# Minibinder mutations at a helical surface of a whelk globin

The chosen site on the globin of Buccinum undatum posed a problem of mixed chemistry. Glycines and alanines offered little side chain to grip, methionines added flexible nonpolar surface, and charged residues lay close by. A binder had to cover the nonpolar parts without stranding polar groups away from water. All structures and binding outcomes here came from computation, and none was measured.

Target sequence: ALTEPQKTALKDSWKLLAGDGKTMMKSGALLFGLLFKSHPDTKKHFKHFDDATFATMDTGVGKAHGMAVFTGLGAFVSSIDDDACVNGLAKKLSRNHTARGITADDFKLLQGVFKTFLDEATGKKATNEHKAAWDALLTMLIKAHS

Starting 83-residue binder: MSEEEIEKLVRNLQELVEENLKEMDQLSDEEAEKLAEIMLEILEDILFNNLDDDEAERILEAFEEQIERHLRRVIRRNRRARR

A model of the two together, with the target as the first chain:
Amino acid sequence: ALTEPQKTALKDSWKLLAGDGKTMMKSGALLFGLLFKSHPDTKKHFKHFDDATFATMDTGVGKAHGMAVFTGLGAFVSSIDDDACVNGLAKKLSRNHTARGITADDFKLLQGVFKTFLDEATGKKATNEHKAAWDALLTMLIKAHS
Amino acid sequence: MSEEEIEKLVRNLQELVEENLKEMDQLSDEEAEKLAEIMLEILEDILFNNLDDDEAERILEAFEEQIERHLRRVIRRNRRARR
């Protein structure tokens, strides 16, 4: 479970990452760009992506996937004060990803690039508290996929 | 989800759809059909993961109508260009 300061940091940083749909699509493109560059093996989970999508995430398909991921993260942020709701969301997410062959190890790879993503998405305005909060959320999601 | 949160979600999805429809304008019939299918699958996933089934279905139907109308327009334009 996240601490109260971590919950506050999630809500504060969310405004920077996903204030509107265009920002959500940009954040998605940045996050998955870092993931695919650092961990190309993760591409195996995205069978509908063509080479252009893997290269930029700036195609319609890439933008849609980025939106899907950040909408899902937004649900966690909006529910973060309700532990039962957060746990339910995490279980639902785990069931959906397990059906697609996505594992806890894949989420560890995403966690591994997330601090770099935060610095780039916020223009280096993300604080250590922001990074710790997102790391804690991703740790919870990793456990839900175990 | 509050009514305000749902309205924000729909606004964000509308922006996504508009960006995808701009891309669709530059595609062949087959490519446009594939993009539309993938978009609807992703929209369905987003809506049903975040909203009650009734609300998700109603919103999805509106986006389906918008996307399918645009797809028909693209296919019609492409057929005219092939002559």
């Amino acid at each position: 479970a996240l601490t109260e300061p971590q919950k506050t940091a999630l809500k504060d940083s969310w405004k920077l990452l996903a204030g509107d749909g265009k920002t959500m699509m940009k954040s998605g493109a940045l996050l998955f760009g870092l993931l695919f560059k650092s961990h190309p093996d993760t591409k195996k989970h995205f069978k509908h992506f063509d080479d252009a999508t893997f290269a930029t995430m700036d195609t319609g398909v890439g933008k849609a996937h980025g939106m899907a991921v950040f909408t899902g993260l937004g649900a966690f942020v909006s529910s973060i004060d309700d532990d039962a709701c957060v746990n339910g969301l995490a279980k639902k997410l785990s069931r959906n990803h397990t059906a697609r062959g996505i594992t806890a190890d894949d989420f560890k790879l995403l966690q591994g690039v997330f601090k770099t993503f935060l610095d780039e998405a916020t223009g280096k305005k993300a604080t250590n508290e922001h990074k710790a909060a997102w790391d804690a959320l991703l740790t919870m999601l990793i456990k839900a996929h175990s | 989800m509050s009514e305000e949160e749902i309205e924000k979600l729909v606004r964000n999805l509308q922006e996504l759809v508009e960006e995808n429809l701009k891309e669709m304008d530059q595609l062949s019939d087959e490519e446009a059909e594939k993009l539309a299918e993938i978009m609807l699958e992703i929209l369905e996933d987003i809506l049903f993961n975040n909203l009650d089934d009734d609300e998700a279905e109603r919103i999805l139907e509106a986006f389906e109508e918008q996307i399918e109308r645009h797809l028909r327009r693209v296919i019609r334009r492409n057929r005219r260009a092939r002559r």

The binder met the site with its first and second helices. Each design carried mutations in the binder and was compared with the incumbent, the best design up to that point.

## 1. L35K+E41R

With L35K+E41R, computed binding went down sharply, and no reliable pose emerged. In the binder's second helix, L35 had rested on target G60, while E41 had grazed target H48. Placing positive charges on a face that approached target K63 may have been unfavorable, but the mutations could not be separated.

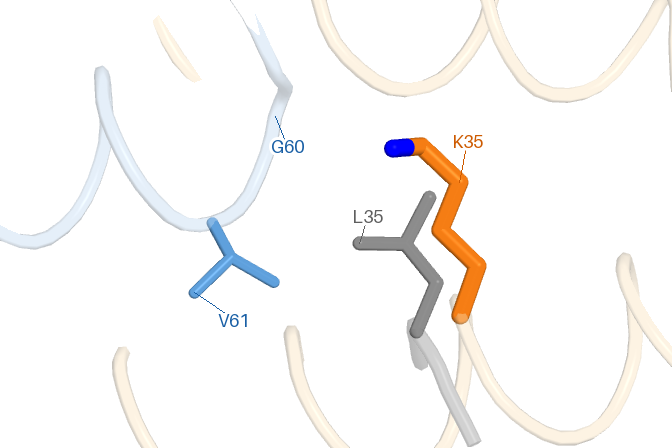
Binder L35K beside target G60 and V61, with the old side chain gray, the new one orange and target residues blue. Throughout, dashed lines are the polar contacts of just the one model drawn; the text follows the consensus of the predictions, so the two can differ.

## 2. N49P+N50T

N49P+N50T weakened the modelled interaction and left the pose uncertain. Near the end of the second helix, binder N49 had packed against target K92 and hydrogen-bonded to N96, whereas binder N50 had only brushed target T71 and A75. Proline cannot make that side-chain hydrogen bond and may also have distorted the helix.

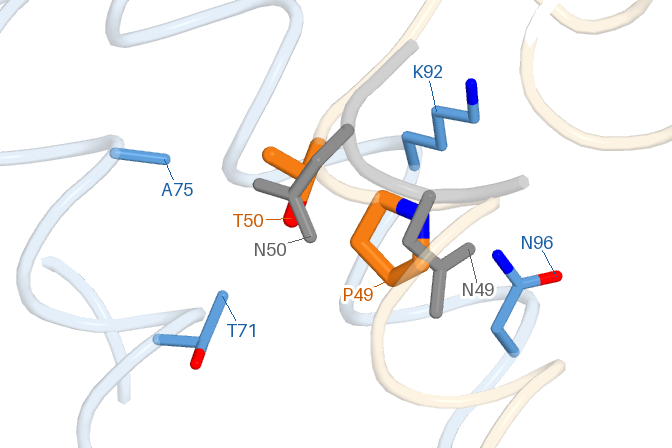
Binder N49P+N50T with target T71, A75, K92 and N96.

## 3. L9I+L16D

Predicted affinity fell steeply for L9I+L16D, which could not be placed with confidence. In the first helix, binder L9 had hardly reached target T71, but binder L16 had nestled among target M25, K63, A64 and M67. The cost of burying a carboxylate in this largely nonpolar patch was the likelier cause.

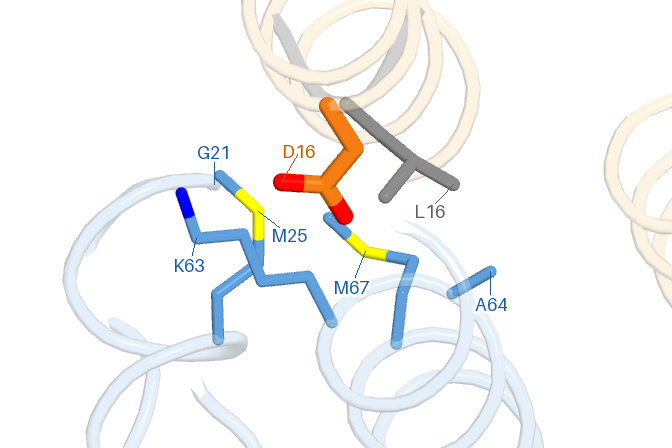
Binder L16D, laid onto the earlier pose, with target M25, K63, A64 and M67.

## 4. E15N+E23Q

The predicted effect of E15N+E23Q was strongly negative, with no dependable pose. Binder E15 had hydrogen-bonded to the backbone of target G21 and K22, despite the like charge of target D20 nearby. Binder E23 had bonded to the backbone of target G60 and lain against T59. Neutral amides generally accept hydrogen bonds less strongly than carboxylates, which may have loosened both attachments.

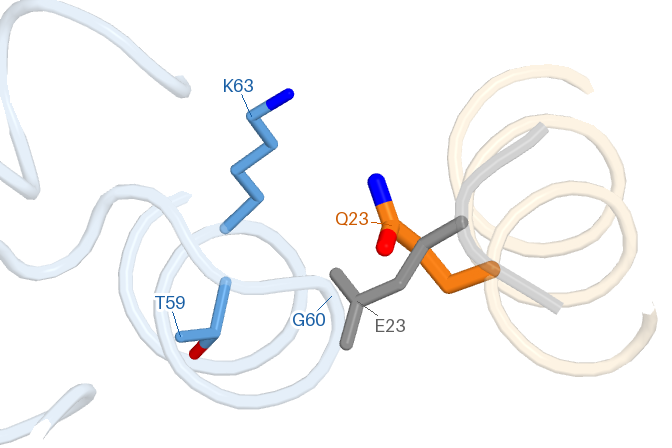
Binder E23Q with target T59, G60 and K63.

## 5. L16Q+E19H

L16Q+E19H made the modelled interaction much weaker, and its geometry was unresolved. Glutamine put a polar group in place of binder L16, between target M25 and M67. Histidine removed the negative charge with which binder E19 had paired with target K63. Either change could have explained the result.

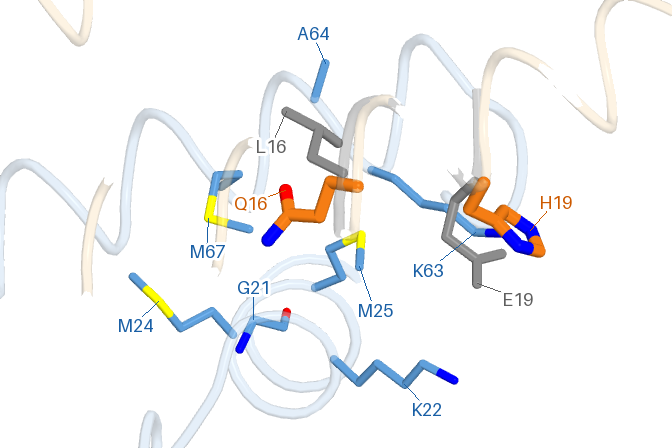
Binder L16Q+E19H, laid onto the earlier pose, with target M25, K63, A64 and M67.

## 6. E15K+L16D

For E15K+L16D, computed binding dropped far below the incumbent's, without a credible pose. Lysine might have complemented target D20, but it could not accept the backbone hydrogen bonds available to binder E15. Because L16D again put charge into the nonpolar patch, the lysine's own effect remained unknown.

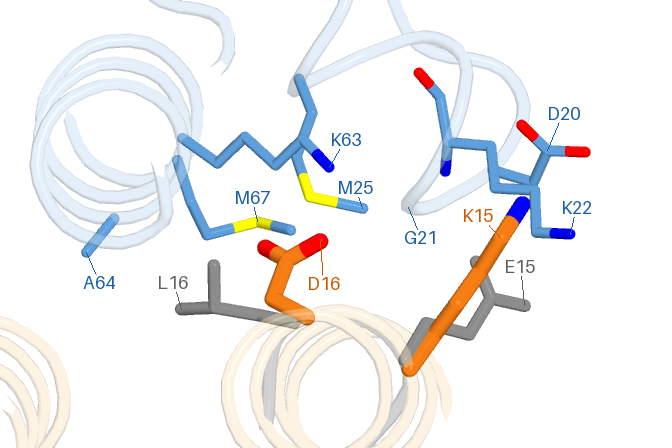
Binder E15K+L16D, laid onto the earlier pose, with target D20, G21, K22, M25 and M67.

## 7. E23Q+N50S

Predicted affinity fell with E23Q+N50S. Binder Q23 kept its contacts with target T59 and G60 and added a hydrogen bond to the backbone of D58, while binder S50 only skimmed target T71. Elsewhere, binder N20 lost its bond to target G60, and binder N49 slipped off target K92. These losses may have outweighed the added bond.

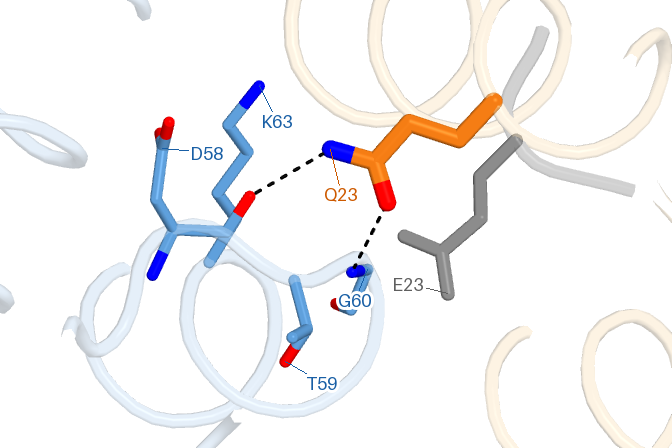
Binder E23Q with target D58, T59, G60 and K63.

## 8. E15V+E19V

E15V+E19V had a large negative predicted effect and yielded no trustworthy pose. Valine could reproduce neither the bonds from binder E15 to the backbone of target G21 and K22 nor the salt bridge from binder E19 to target K63. Its low helix propensity may have added to the cost.

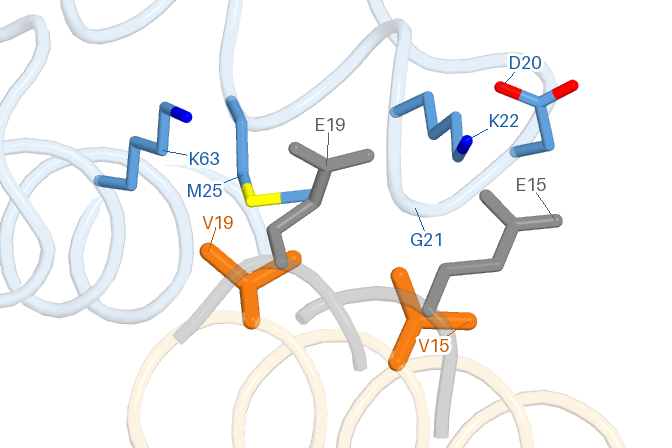
Binder E15V+E19V with target G21, K22, M25 and K63.

## 9. N20V+N49D

Predicted affinity rose sharply with N20V+N49D, which became the incumbent. Binder V20 gave up the asparagine's hydrogen bond but still covered target G60, whose lack of a side chain plausibly suited a compact nonpolar partner. Binder D49 kept the bond to target N96, packed against L93 in place of K92, and formed a salt bridge with R100.

Binder L9, M39 and D45 also gained contact with target T71, A64 and R100, respectively, while binder L35 left target G60. Better charge pairing and adjusted packing may both have contributed.

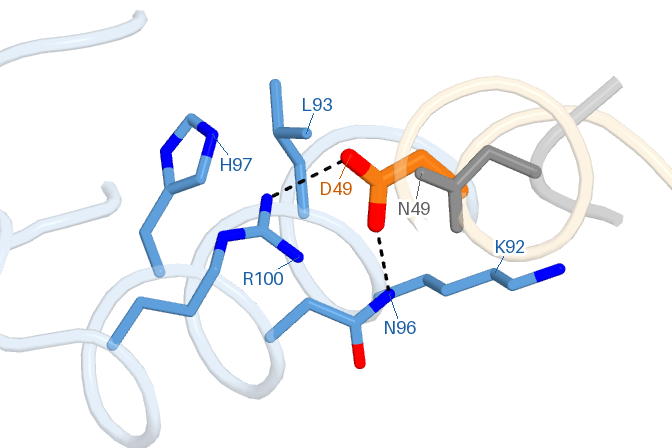
Binder N49D with target K92, L93, N96 and R100.

## 10. V20A+I46T

Computed binding went down heavily with V20A+I46T, and no convincing pose remained. Alanine offered less cover for target G60 than binder V20 had. Threonine was smaller and more polar than binder I46, which had spanned target M67, A68 and T71. Lost nonpolar contact on both helices was a reasonable explanation.

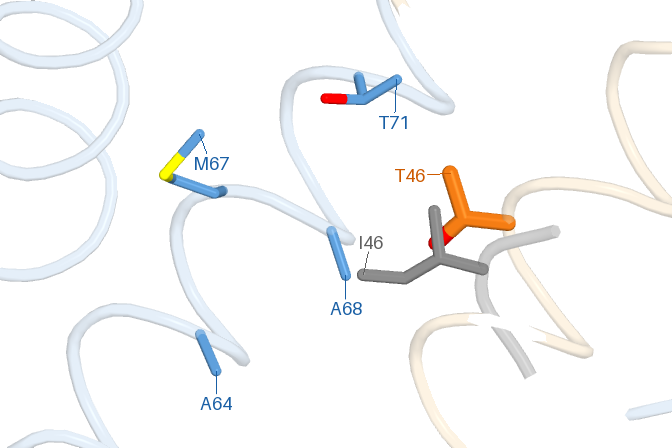
Binder I46T with target M67, A68 and T71.

## 11. N12K+D45Q

The modelled interaction got weaker with N12K+D45Q. Like the asparagine before it, binder K12 lay against target G21, M24 and M67, but it also touched D20, and its hydrogen bond moved from the backbone of G21 to that of A18. Binder Q45 still touched target R100 but lost the salt bridge. Either polar change could have been responsible.

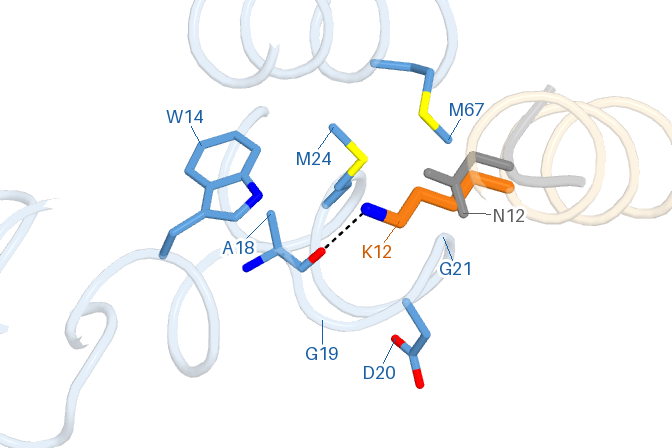
Binder N12K with target A18, D20, G21, M24 and M67.

## 12. L16V+L51V

L16V+L51V lowered predicted affinity greatly. Binder V16 retained target M25, K63 and A64 but no longer reached M67. The backbone hydrogen bond to target K92 passed from binder loop residue 51 to D49. Binder E19, I42 and I46 also lost contacts with target K22, H65 and T71, respectively. Together with the earlier position 16 variants, this suggested that the patch needed leucine's reach as well as its nonpolar character.

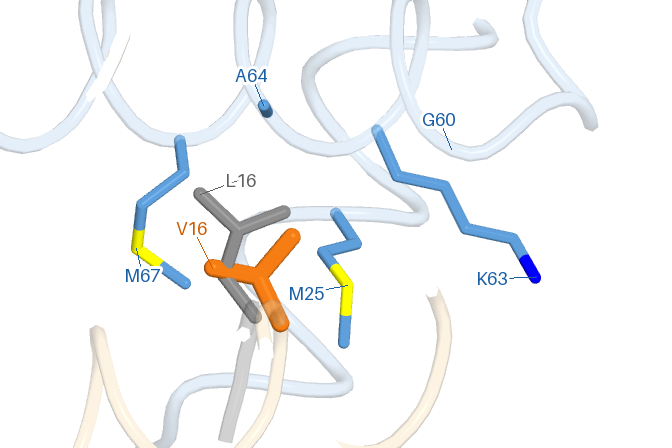
Binder L16V with target M25, K63, A64 and M67.

## 13. S28G+N50H

The predicted effect of S28G+N50H was positive, and both mutations were carried forward. Binder loop position 28 made no stable target contact before or after. Binder H50 packed against target T71 and L93, where asparagine had made only glancing contacts, although binder L9 lost its hold on T71. The ring probably filled space that asparagine, serine and threonine could not, but an indirect contribution from glycine remained possible.

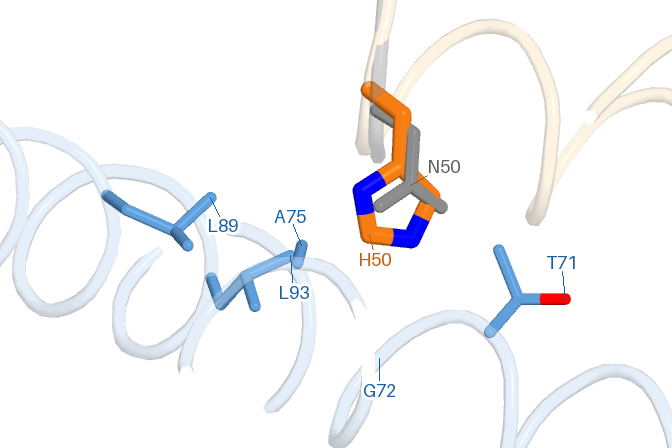
Binder N50H with target T71, G72, A75 and L93.

## 14. E19V+E23D

With E19V+E23D, the modelled interaction became far weaker. Binder V19 still lay against target M25 and K63 but lost the glutamate's salt bridges to K22 and K63. The shorter binder D23 paired with target K63 instead of contacting T59 and the G60 backbone, and binder K8 lost its bond to target G19. New contacts from binder L35 to target G60 and binder E41 to target H48 apparently did not compensate.

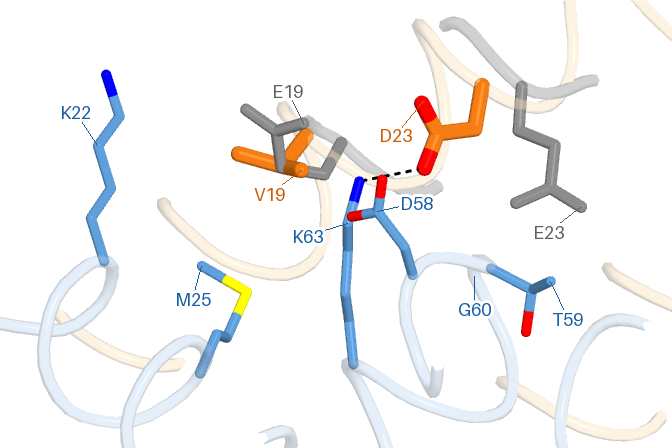
Binder E19V+E23D with target K22, M25, T59, G60 and K63.

## 15. L35T+M39V

Computed binding went up with L35T+M39V, making it the new incumbent. Binder position 35 remained at the fringe of target V61, while binder V39 added V61 to the methionine's contact with target A64. Binder L13 gained contact with target M67, but binder I42 left target H65, and binder D45 lost its salt bridge and packing with target R100. A compact valine may have fitted this shallow surface better, though the mixed contact changes did not fully explain the gain.

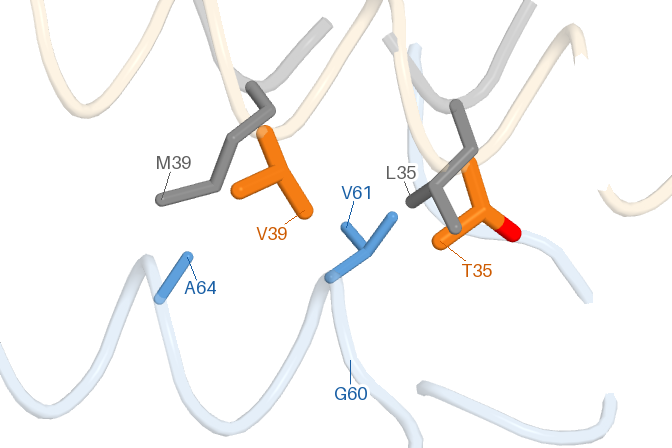
Binder L35T+M39V with target G60, V61 and A64.

## 16. N12R+E23Q

N12R+E23Q reduced predicted affinity. Binder R12 preserved the packing against target G21, M24 and M67 but lacked the hydrogen bond to G21, while binder Q23 kept the glutamate's contacts. Binder D49 regained a bond to target N96, but binder K8 and L13 disengaged from target G19 and M67. As with lysine, a long basic side chain at position 12 seemed poorly suited to bonding with G21.

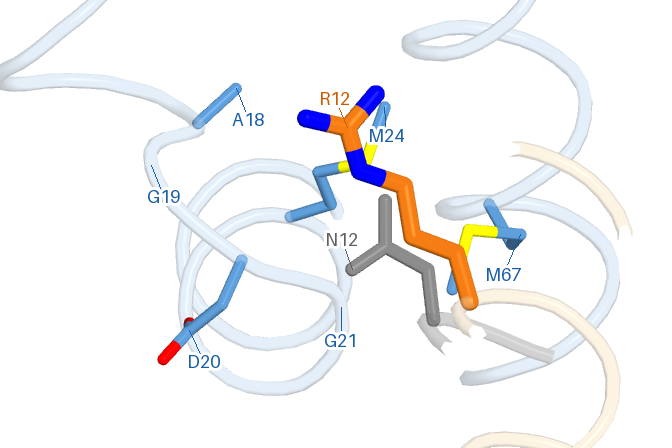
Binder N12R with target G21, M24 and M67.

## 17. L9V+E15D

L9V+E15D left computed binding essentially unchanged, and the incumbent was retained. Binder V9 packed against target T71, which leucine had only grazed. Binder D15 bonded to and packed against target G21, losing the bond to K22 but also the close approach to target D20. Gains and losses may have cancelled. Unlike asparagine, lysine and valine, aspartate preserved the negative charge at position 15.

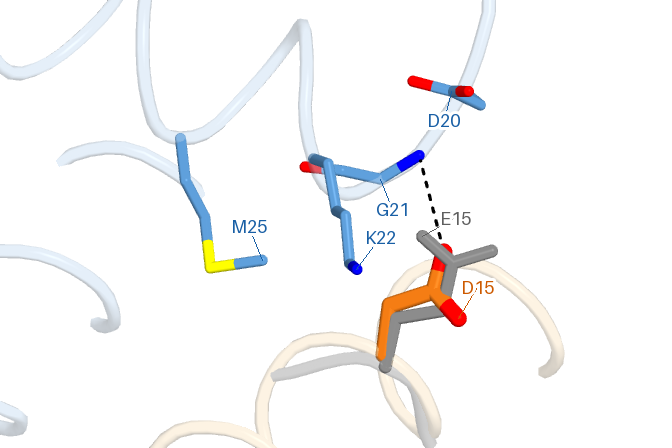
Binder E15D with target D20, G21, K22 and M25.

## Final design and requirements of the site

The best binder was design 15, which carried N20V+S28G+L35T+M39V+N49D+N50H. Its predicted binding was far stronger than the starting design's, and its interface was modelled with confidence.

Final sequence: MSEEEIEKLVRNLQELVEEVLKEMDQLGDEEAEKTAEIVLEILEDILFDHLDDDEAERILEAFEEQIERHLRRVIRRNRRARR

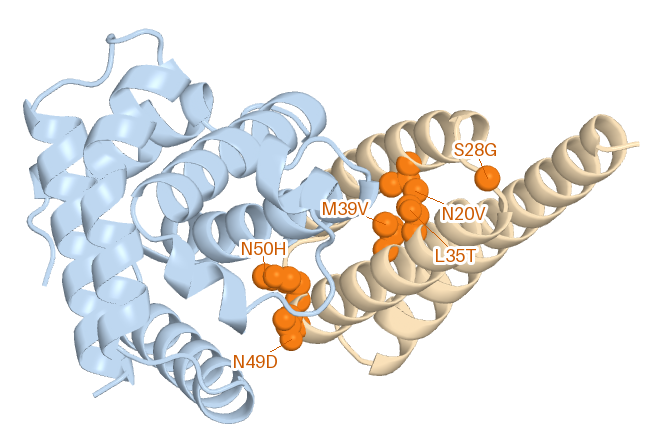
The final complex, with the target pale blue, the binder pale orange and side chains that differ from the start as orange spheres.

Since every design combined mutations, preferences at single positions remained inferences. The predictions favored a nonpolar center, with binder L16 among target M25, A64 and M67, and binder I46 across target M67, A68 and T71. Compact valines at binder positions 20 and 39 suited the surface formed by target G60, V61 and A64, supported by binder I38 and I42.

Around this center, the predictions favored binder N12 and an acid at position 15 against the backbone near target G21, binder E19 between target K22 and K63, and binder E23 at the target G60 backbone. At the end of the second helix, they favored binder D49 near target K92 and binder H50 against target T71. Salt bridges to target R100 were absent from the final model and appeared dispensable.

The changes to avoid, according to the predictions, were polar or shorter replacements for binder L16 and I46, loss of the acids at 15, 19 or 23, long basic residues at 12, added positive charge at 35 and 41, and proline at 49.